# Mutating a nanobody against a SnoaL-like protein

The starting design is a 118-residue nanobody (VHH) modelled against a SnoaL-like domain-containing protein from Actinomycetes.

Target sequence: MSDVAAILTGMDRHDGARQRTERAAREHVAAFNAHDTARLLAGFTADARWATGQDVFVGTAALADVFDAGLWALDPALEVLSLVVGEDRAAAELRETLTFDGEVRTFTVAVFLDVDGDGLIRRGRVYREGSADLD

Starting nanobody: QVQLVESGGGLVQPGGSLRLSCVASGFNIRAYVMNWFRQAPGKEREFVAGVFVLLDITYYADSVKGRFTVSRDDAKNTVYLQMNSLKPEDTGVYYCKRQSSRNKADLWGQGTQVTVSS

Backbone model:
């Protein structure tokens, strides 16, 4: 294999890894917006770790409880505002809307996702802050 | 059995403070969205504040923002509403509520009366 061919092969693997990571991030958002717990969990490794606030949830059973019991009750929606994609990590700025008994509230959320070689999320961190907007 | 019991209401002068409690039985508040509503005489119930305990998300109606704070004590399975700088228009029965999805009935407490009068 020539030096050029080796470089091009390495570039294809990097592009494939980025595409896989972006697909995982966008599928996470799509499954979330469908409020489909089974579809959402299919995107995680069995031992995935998810951090939000002061809590860490480990495993898909713990994640299912967060979604089914409480989160879907807020009728949440996510809009991707920006997405930065690496080979095994994605960072997203999201507009999140939540409904507190008929009153819709909007938040800006930052999410960092670590994605494995099979396209599954193994770690996630969510930052949800006060309501200041750049605009 | 599943229930919510509010307490801590009372009579207070304008500018005063009250702290309401909502004790939940039969379920873990950590897994649910917990809200405060109020109802003034002759009016419909209106949203005041909410918390999703598990994700530590809080939100407030514009009319109480900066004056009211929702908090919780997970070990006591209790949600609190700290009400500061109270105004006569804050008068009403305050209800604790466990929010359900759009198509399902919510769980309500029986309410606690708050009266702000000069």
């Amino acid at each position: 294999m020539s030096d050029v061919a080796a470089i091009l092969t390495g570039m294809d693997r990097h592009d494939g890894a980025r595409q896989r990571t972006e697909r995982a991030a966008r599928e996470h958002v799509a499954a979330f917006n469908a409020h489909d717990t089974a579809r959402l969990l299919a995107g995680f490794t069995a031992d995935a770790r998810w951090a939000t606030g002061q809590d860490v949830f480990v495993g898909t059973a713990a994640l299912a409880d967060v979604f089914d019991a409480g989160l879907w009750a807020l009728d949440p929606a996510l809009e991707v505002l920006s997405l930065v994609v690496g080979e095994d990590r994605a960072a997203a700025e999201l507009r999140e809307t939540l409904t507190f008994d008929g009153e819709v509230r909007t938040f800006t959320v930052a999410v960092f996702l670590d994605v494995d070689g099979d396209g599954l999320i193994r770690r996630g961190r969510v930052y949800r802050e006060g309501s200041a907007d750049l605009d | 059995q599943v229930q919510l019991v509010e307490s801590g209401g009372g009579l207070v002068q304008p500018g005063g403070s009250l702290r309401l409690s909502c004790v939940a039985s039969g379920f873990n508040i950590r897994a649910y969205v917990m809200n405060w509503f109020r109802q003034a005489p002759g009016k419909e119930r209106e949203f005041v504040a909410g918390v999703f305990v598990l994700l530590d998300i809080t939100y407030y109606a514009d009319s109480v923002k900066g004056r009211f704070t929702v908090s919780r004590d997970d070990a006591k399975n209790t949600v609190y509403l700290q009400m500061n700088s109270l105004k006569p228009e804050d008068t009403g029965v305050y209800y604790c509520k466990r929010q359900s999805s759009r198509n399902k009935a919510d769980l309500w407490g029986q309410g606690t009366q708050v009266t702000v009068s000069s």

Residues are numbered sequentially along each chain, without an antibody numbering scheme. All structures here are predicted, and the rankings are computed from them rather than measured.

The nanobody's CDR1 and CDR2 rest against the target's helical stretch from Val66 to Leu74 and its neighbouring strands. CDR3 reaches the target's Ala73, Asp75 and Asp101, while the framework touches Phe100 and Asp101.

Each design is made from, and compared with, the best so far, called the parent sequence. Mutated positions always belong to the nanobody.

## Design 1

Q: Leu54 in CDR2 packs against the target's Phe57 and Val66, and Ser101 in CDR3 grazes its Ala73. What follows from Leu54 to Tyr with Ser101 to Ile?

A: The design ranks lower, and no reliable pose emerges. Either larger side chain might crowd the interface, but their effects cannot be separated.

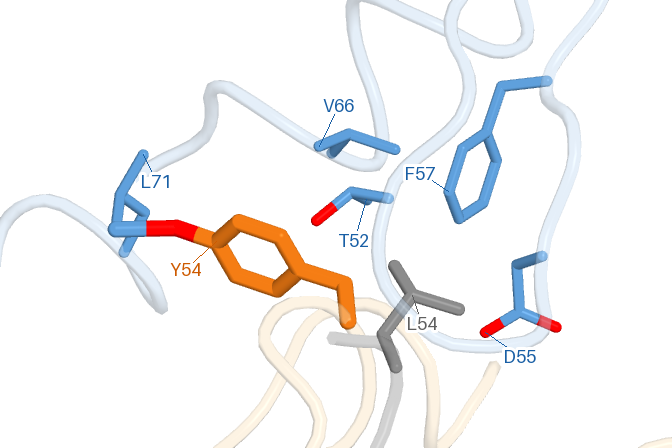
Leu54 to Tyr near the target's Phe57 and Val66, with the old side chain gray, the new one orange and target residues blue. Only one of the repeated predictions is pictured each time, with dashes for its possible hydrogen bonds; the description keeps to bonds found in a majority of the models.

## Design 2

Q: Val53 in CDR2 has no stable contact, while Gln99 in CDR3 hydrogen-bonds to the target's Ala73 backbone and touches Asp101. How do Val53 to Ile and Gln99 to Arg fare?

A: The rank is about the same, so neither is kept. Ile53 finds no partner, Arg99 lies against Ala73, and the pose shifts. The nanobody's Ser101 gains contact with the target's Asp68, but other contacts disappear and like charges approach each other, so gains and losses may cancel.

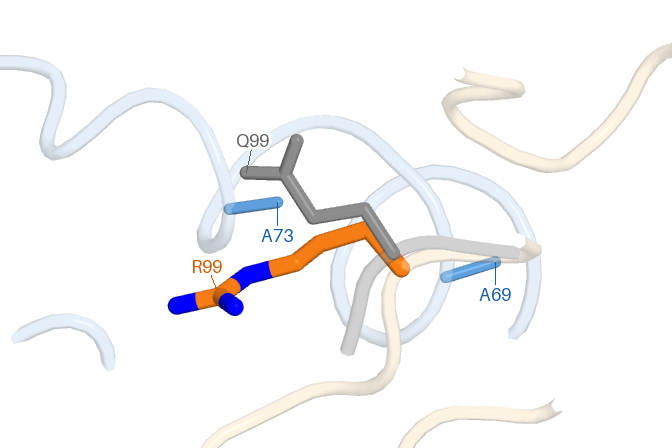
Gln99 to Arg near the target's Ala69 and Ala73, with the old binder laid onto the new pose.

## Design 3

Q: Arg102 in CDR3 forms a salt bridge with the target's Asp75. What does Arg102 to Ser do?

A: The rank hardly moves, and Arg102 stays. Serine makes no lasting contact, which suggests that the bridge adds little, as is common for charge pairs exposed to water.

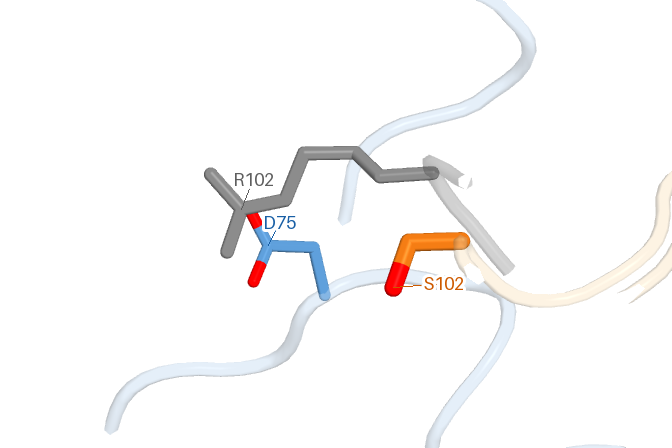
Arg102 to Ser beside the target's Asp75.

## Design 4

Q: Asn35 in CDR1 hydrogen-bonds to the target's Asp101, and Phe52 in CDR2 covers its Gly70, Leu71 and Leu74. What comes of Asn35 to Gln with Phe52 to Asp?

A: This pair ranks lower, leaving the nanobody's placement uncertain. A charge against two leucines is a plausible cause, though the longer glutamine could also contribute.

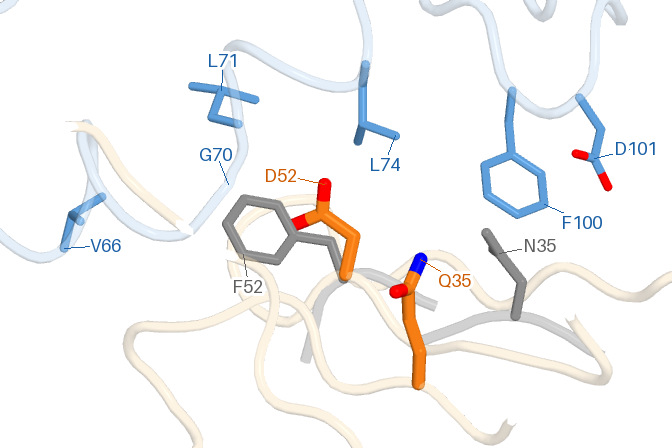
Phe52 to Asp and Asn35 to Gln, with the target's Leu71, Leu74 and Asp101.

## Design 5

Q: Tyr32 in CDR1 only brushes the target's Ala69 and Gly70, and Gln99 meets its Ala73 backbone and Asp101. How do Tyr32 to Trp and Gln99 to Lys compare?

A: The design ranks far higher and becomes the parent sequence. Trp32 packs against Ala69 and Lys99 against Ala73. Among other changes, the nanobody's Ser101 gains a hydrogen bond to the target's Asp68 backbone, and Leu54 reaches Asp55. The broader ring and lysine's flexible chain may cover the helix's small alanines better, but neither mutation can be credited alone.

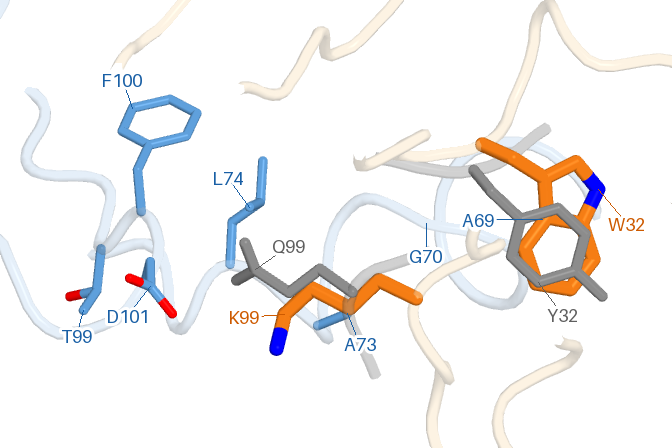
Gln99 to Lys and Tyr32 to Trp, with the target's Ala69, Ala73 and Asp101.

## Design 6

Q: Leu54 now touches the target's Thr52, Asp55, Phe57 and Val66. What is the effect of Leu54 to Ile?

A: It ranks lower. Isoleucine keeps Phe57 and Val66 but loses Thr52 and Asp55. It branches closer to the backbone than leucine, so shape probably matters here as well as hydrophobicity.

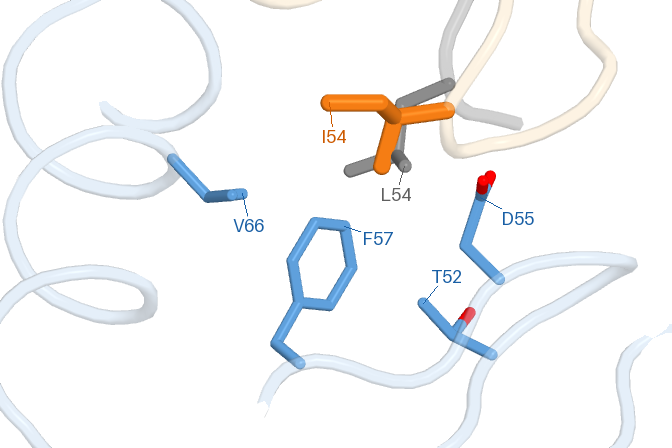
Leu54 to Ile among the target's Thr52, Asp55, Phe57 and Val66.

## Design 7

Q: Ser100 in CDR3 skims the target's Ala73. Where does Ser100 to Thr rank?

A: It is roughly level with the parent sequence and is not kept. Threonine's contact is just as faint, so its extra methyl seems to add little. The neighbouring Ser101 loses its hydrogen bond to the target's Asp68 at no evident cost.

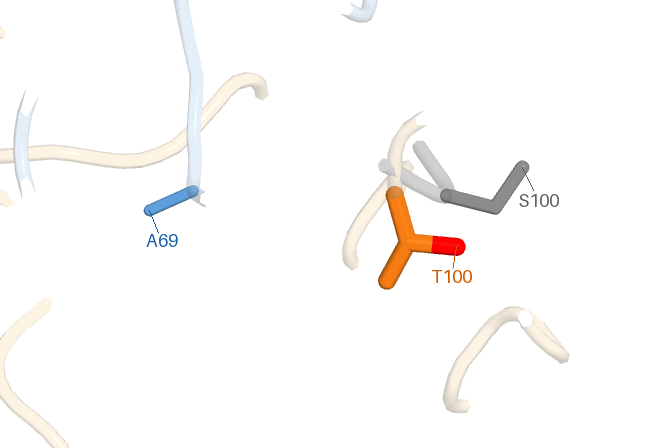
Ser100 to Thr near the target's Ala69.

## Design 8

Q: Arg30 in CDR1 lies against the target's Asp55 and forms a salt bridge with it. What does Arg30 to Tyr bring?

A: The mutant ranks lower. Tyr30 packs against the target's Phe57 instead, and the nanobody's Leu54 also loses touch with Asp55. The aromatic contact apparently does not repay the lost charge pair.

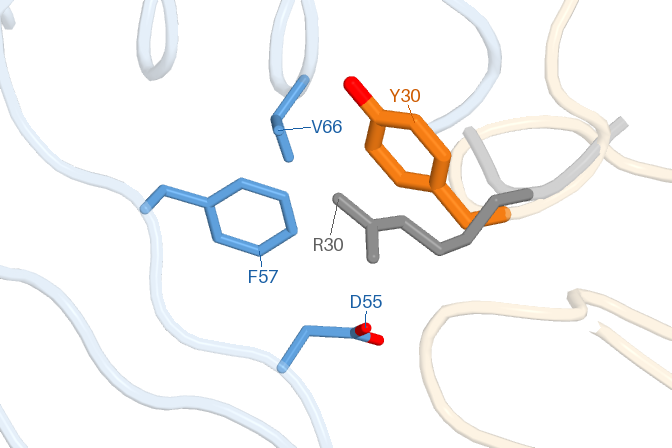
Arg30 to Tyr near the target's Asp55 and Phe57.

## Design 9

Q: Lys99 rests on the target's Ala73. What happens with Lys99 to Arg?

A: Arginine ranks lower. It hydrogen-bonds to the backbone of the target's Ala73 and Thr99, and the nanobody's Lys97 gains a salt bridge with Asp101. These gains do not explain the drop, but positive charge alone seems insufficient at this position.

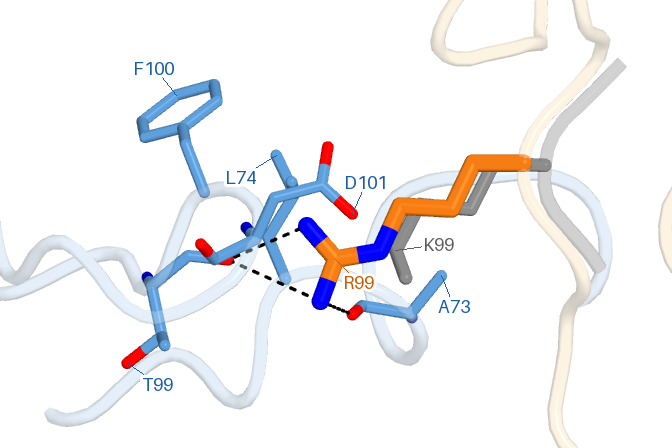
Lys99 to Arg near the target's Ala73, Thr99 and Asp101.

## Design 10

Q: Arg30 pairs with the target's Asp55, and Ser101 hydrogen-bonds to its Asp68 backbone. How do Arg30 to Glu and Ser101 to Ile perform?

A: Together they rank far lower and yield no dependable pose. Glutamate would be expected to repel Asp55, and isoleucine may crowd the helix. Ile101 also appears in design 1, but is never tested alone.

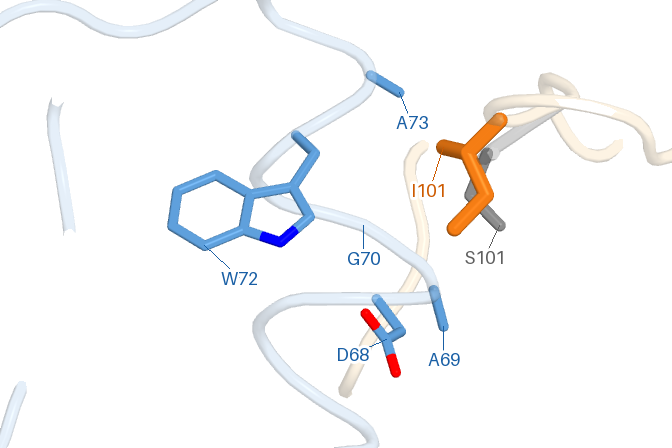
Ser101 to Ile beside the target's Asp68, Trp72 and Ala73.

## Design 11

Q: Leu54 sits among the target's Thr52, Asp55, Phe57 and Val66. What results from Leu54 to Gly?

A: The design ranks far lower. Glycine only grazes Thr52, Asp55 and Phe57, and loses Val66. New contacts from the nanobody's Ala31 and Tyr59 do not compensate, probably because the space leucine filled is left empty.

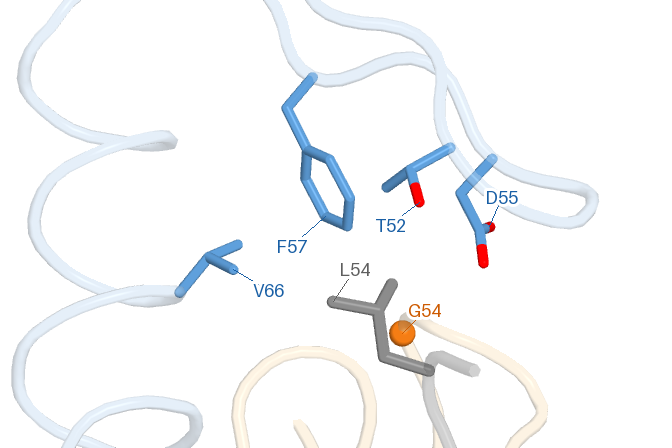
Leu54 to Gly with the target's Thr52, Asp55, Phe57 and Val66.

## Design 12

Q: Phe52 packs against the target's Leu71 and Leu74. How does Phe52 to Tyr fare?

A: Tyrosine ranks higher, and this becomes the parent sequence. Its ring lies on the same leucines, so the contacts leave the advantage of the hydroxyl unexplained.

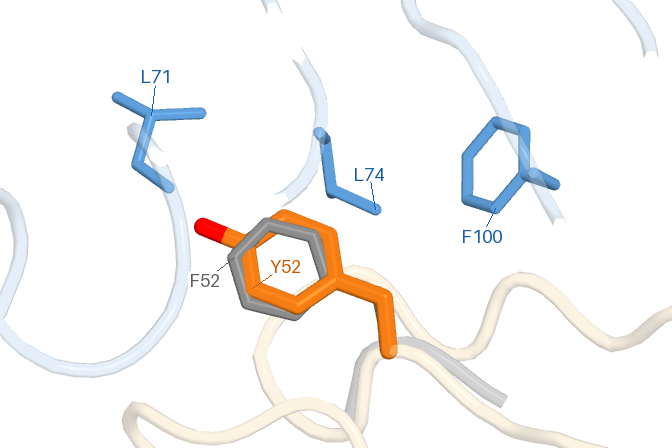
Phe52 to Tyr beside the target's Leu71, Leu74 and Phe100.

## Design 13

Q: Tyr52 now covers the target's Leu71 and Leu74. What does Tyr52 to Asp do?

A: It ranks far lower, and the model cannot place the nanobody with confidence. A short, charged side chain probably suits this nonpolar patch poorly. This suggests that Asp52 alone could account for the drop in design 4.

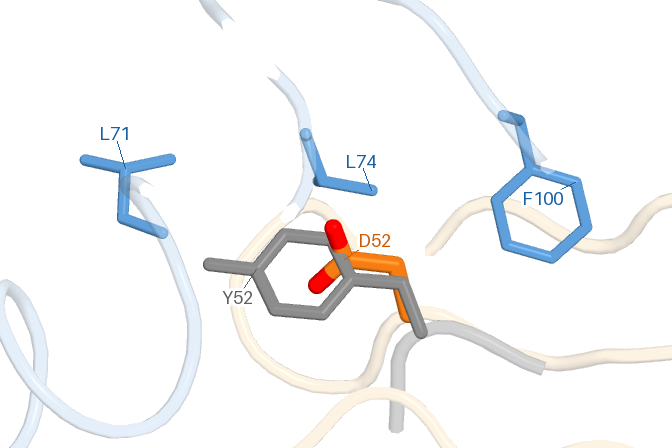
Tyr52 to Asp beside the target's Leu71, Leu74 and Phe100.

## Design 14

Q: The backbone of Ala31 in CDR1 hydrogen-bonds to that of the target's Gly70. What follows from Ala31 to Leu?

A: The design ranks higher and takes over as the parent sequence. Leu31 keeps the backbone bond and adds packing against the target's Phe57 and Asp65, likely filling space that alanine cannot reach.

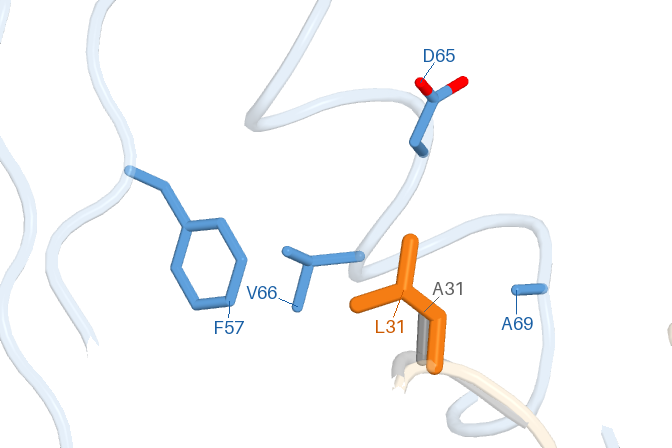
Ala31 to Leu near the target's Phe57, Asp65 and Val66.

## Design 15

Q: Neither Asn28 in CDR1 nor Val53 in CDR2 makes a stable target contact. What comes of Asn28 to Thr with Val53 to Ile?

A: The rank is essentially unchanged, and the parent sequence stands. Neither new side chain engages the target, which probably explains the tie.

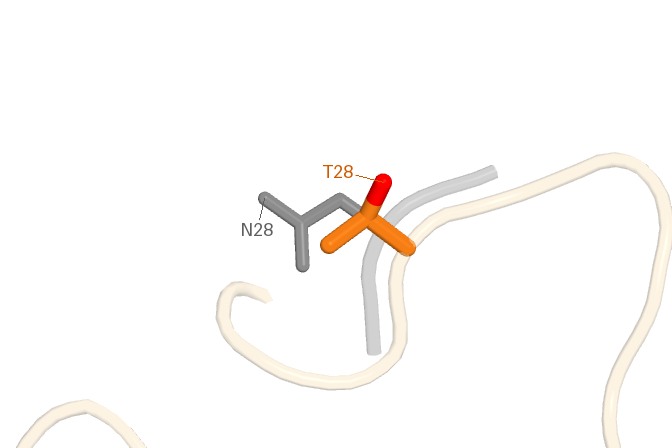
Asn28 to Thr, with no target residue close enough to be drawn.

## The final design

Design 14 is the best overall and ranks far higher than the start, with a confidently predicted interface. It carries Ala31 to Leu, Tyr32 to Trp, Phe52 to Tyr and Gln99 to Lys.

Final nanobody: QVQLVESGGGLVQPGGSLRLSCVASGFNIRLWVMNWFRQAPGKEREFVAGVYVLLDITYYADSVKGRFTVSRDDAKNTVYLQMNSLKPEDTGVYYCKRKSSRNKADLWGQGTQVTVSS

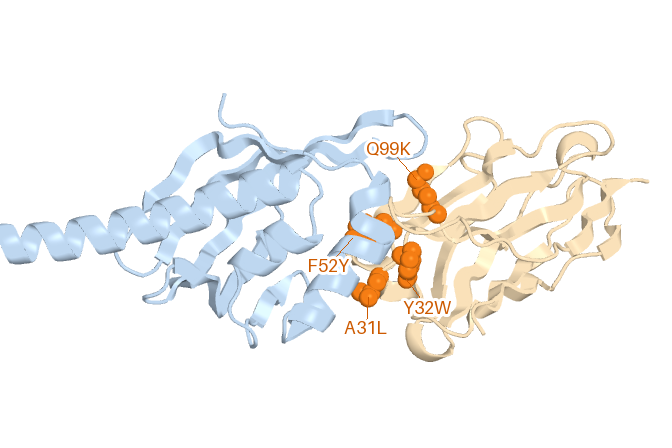
The final complex, with the target pale blue, the nanobody pale orange and side chains that differ from the start as orange spheres.

## What this target wants from a binder

The predictions favor close packing over the target's helix and the strand bearing Phe57. Nanobody position 52 prefers an aromatic ring on Leu71 and Leu74, with tyrosine ahead of phenylalanine. Leucine is the best residue tried at 54, against Asp55 and Phe57, and at 31, against Phe57 and Asp65. Arg30 supplies a positive partner for Asp55. Trp32 on Ala69 and Lys99 on Ala73 are favored as a pair. The nanobody's Ile57 and Tyr59 also pack against the target's Phe100, though neither is varied.

The predictions disfavor aspartate at 52, glycine or isoleucine at 54, tyrosine at 30, and arginine in place of Lys99. Glu30, Gln35, Tyr54 and Ile101 are suspect, but appear only in paired mutations. The changes tried at 28, 53, 100 and 102 matter little, and extra hydrogen bonds or salt bridges do not by themselves ensure stronger predicted binding.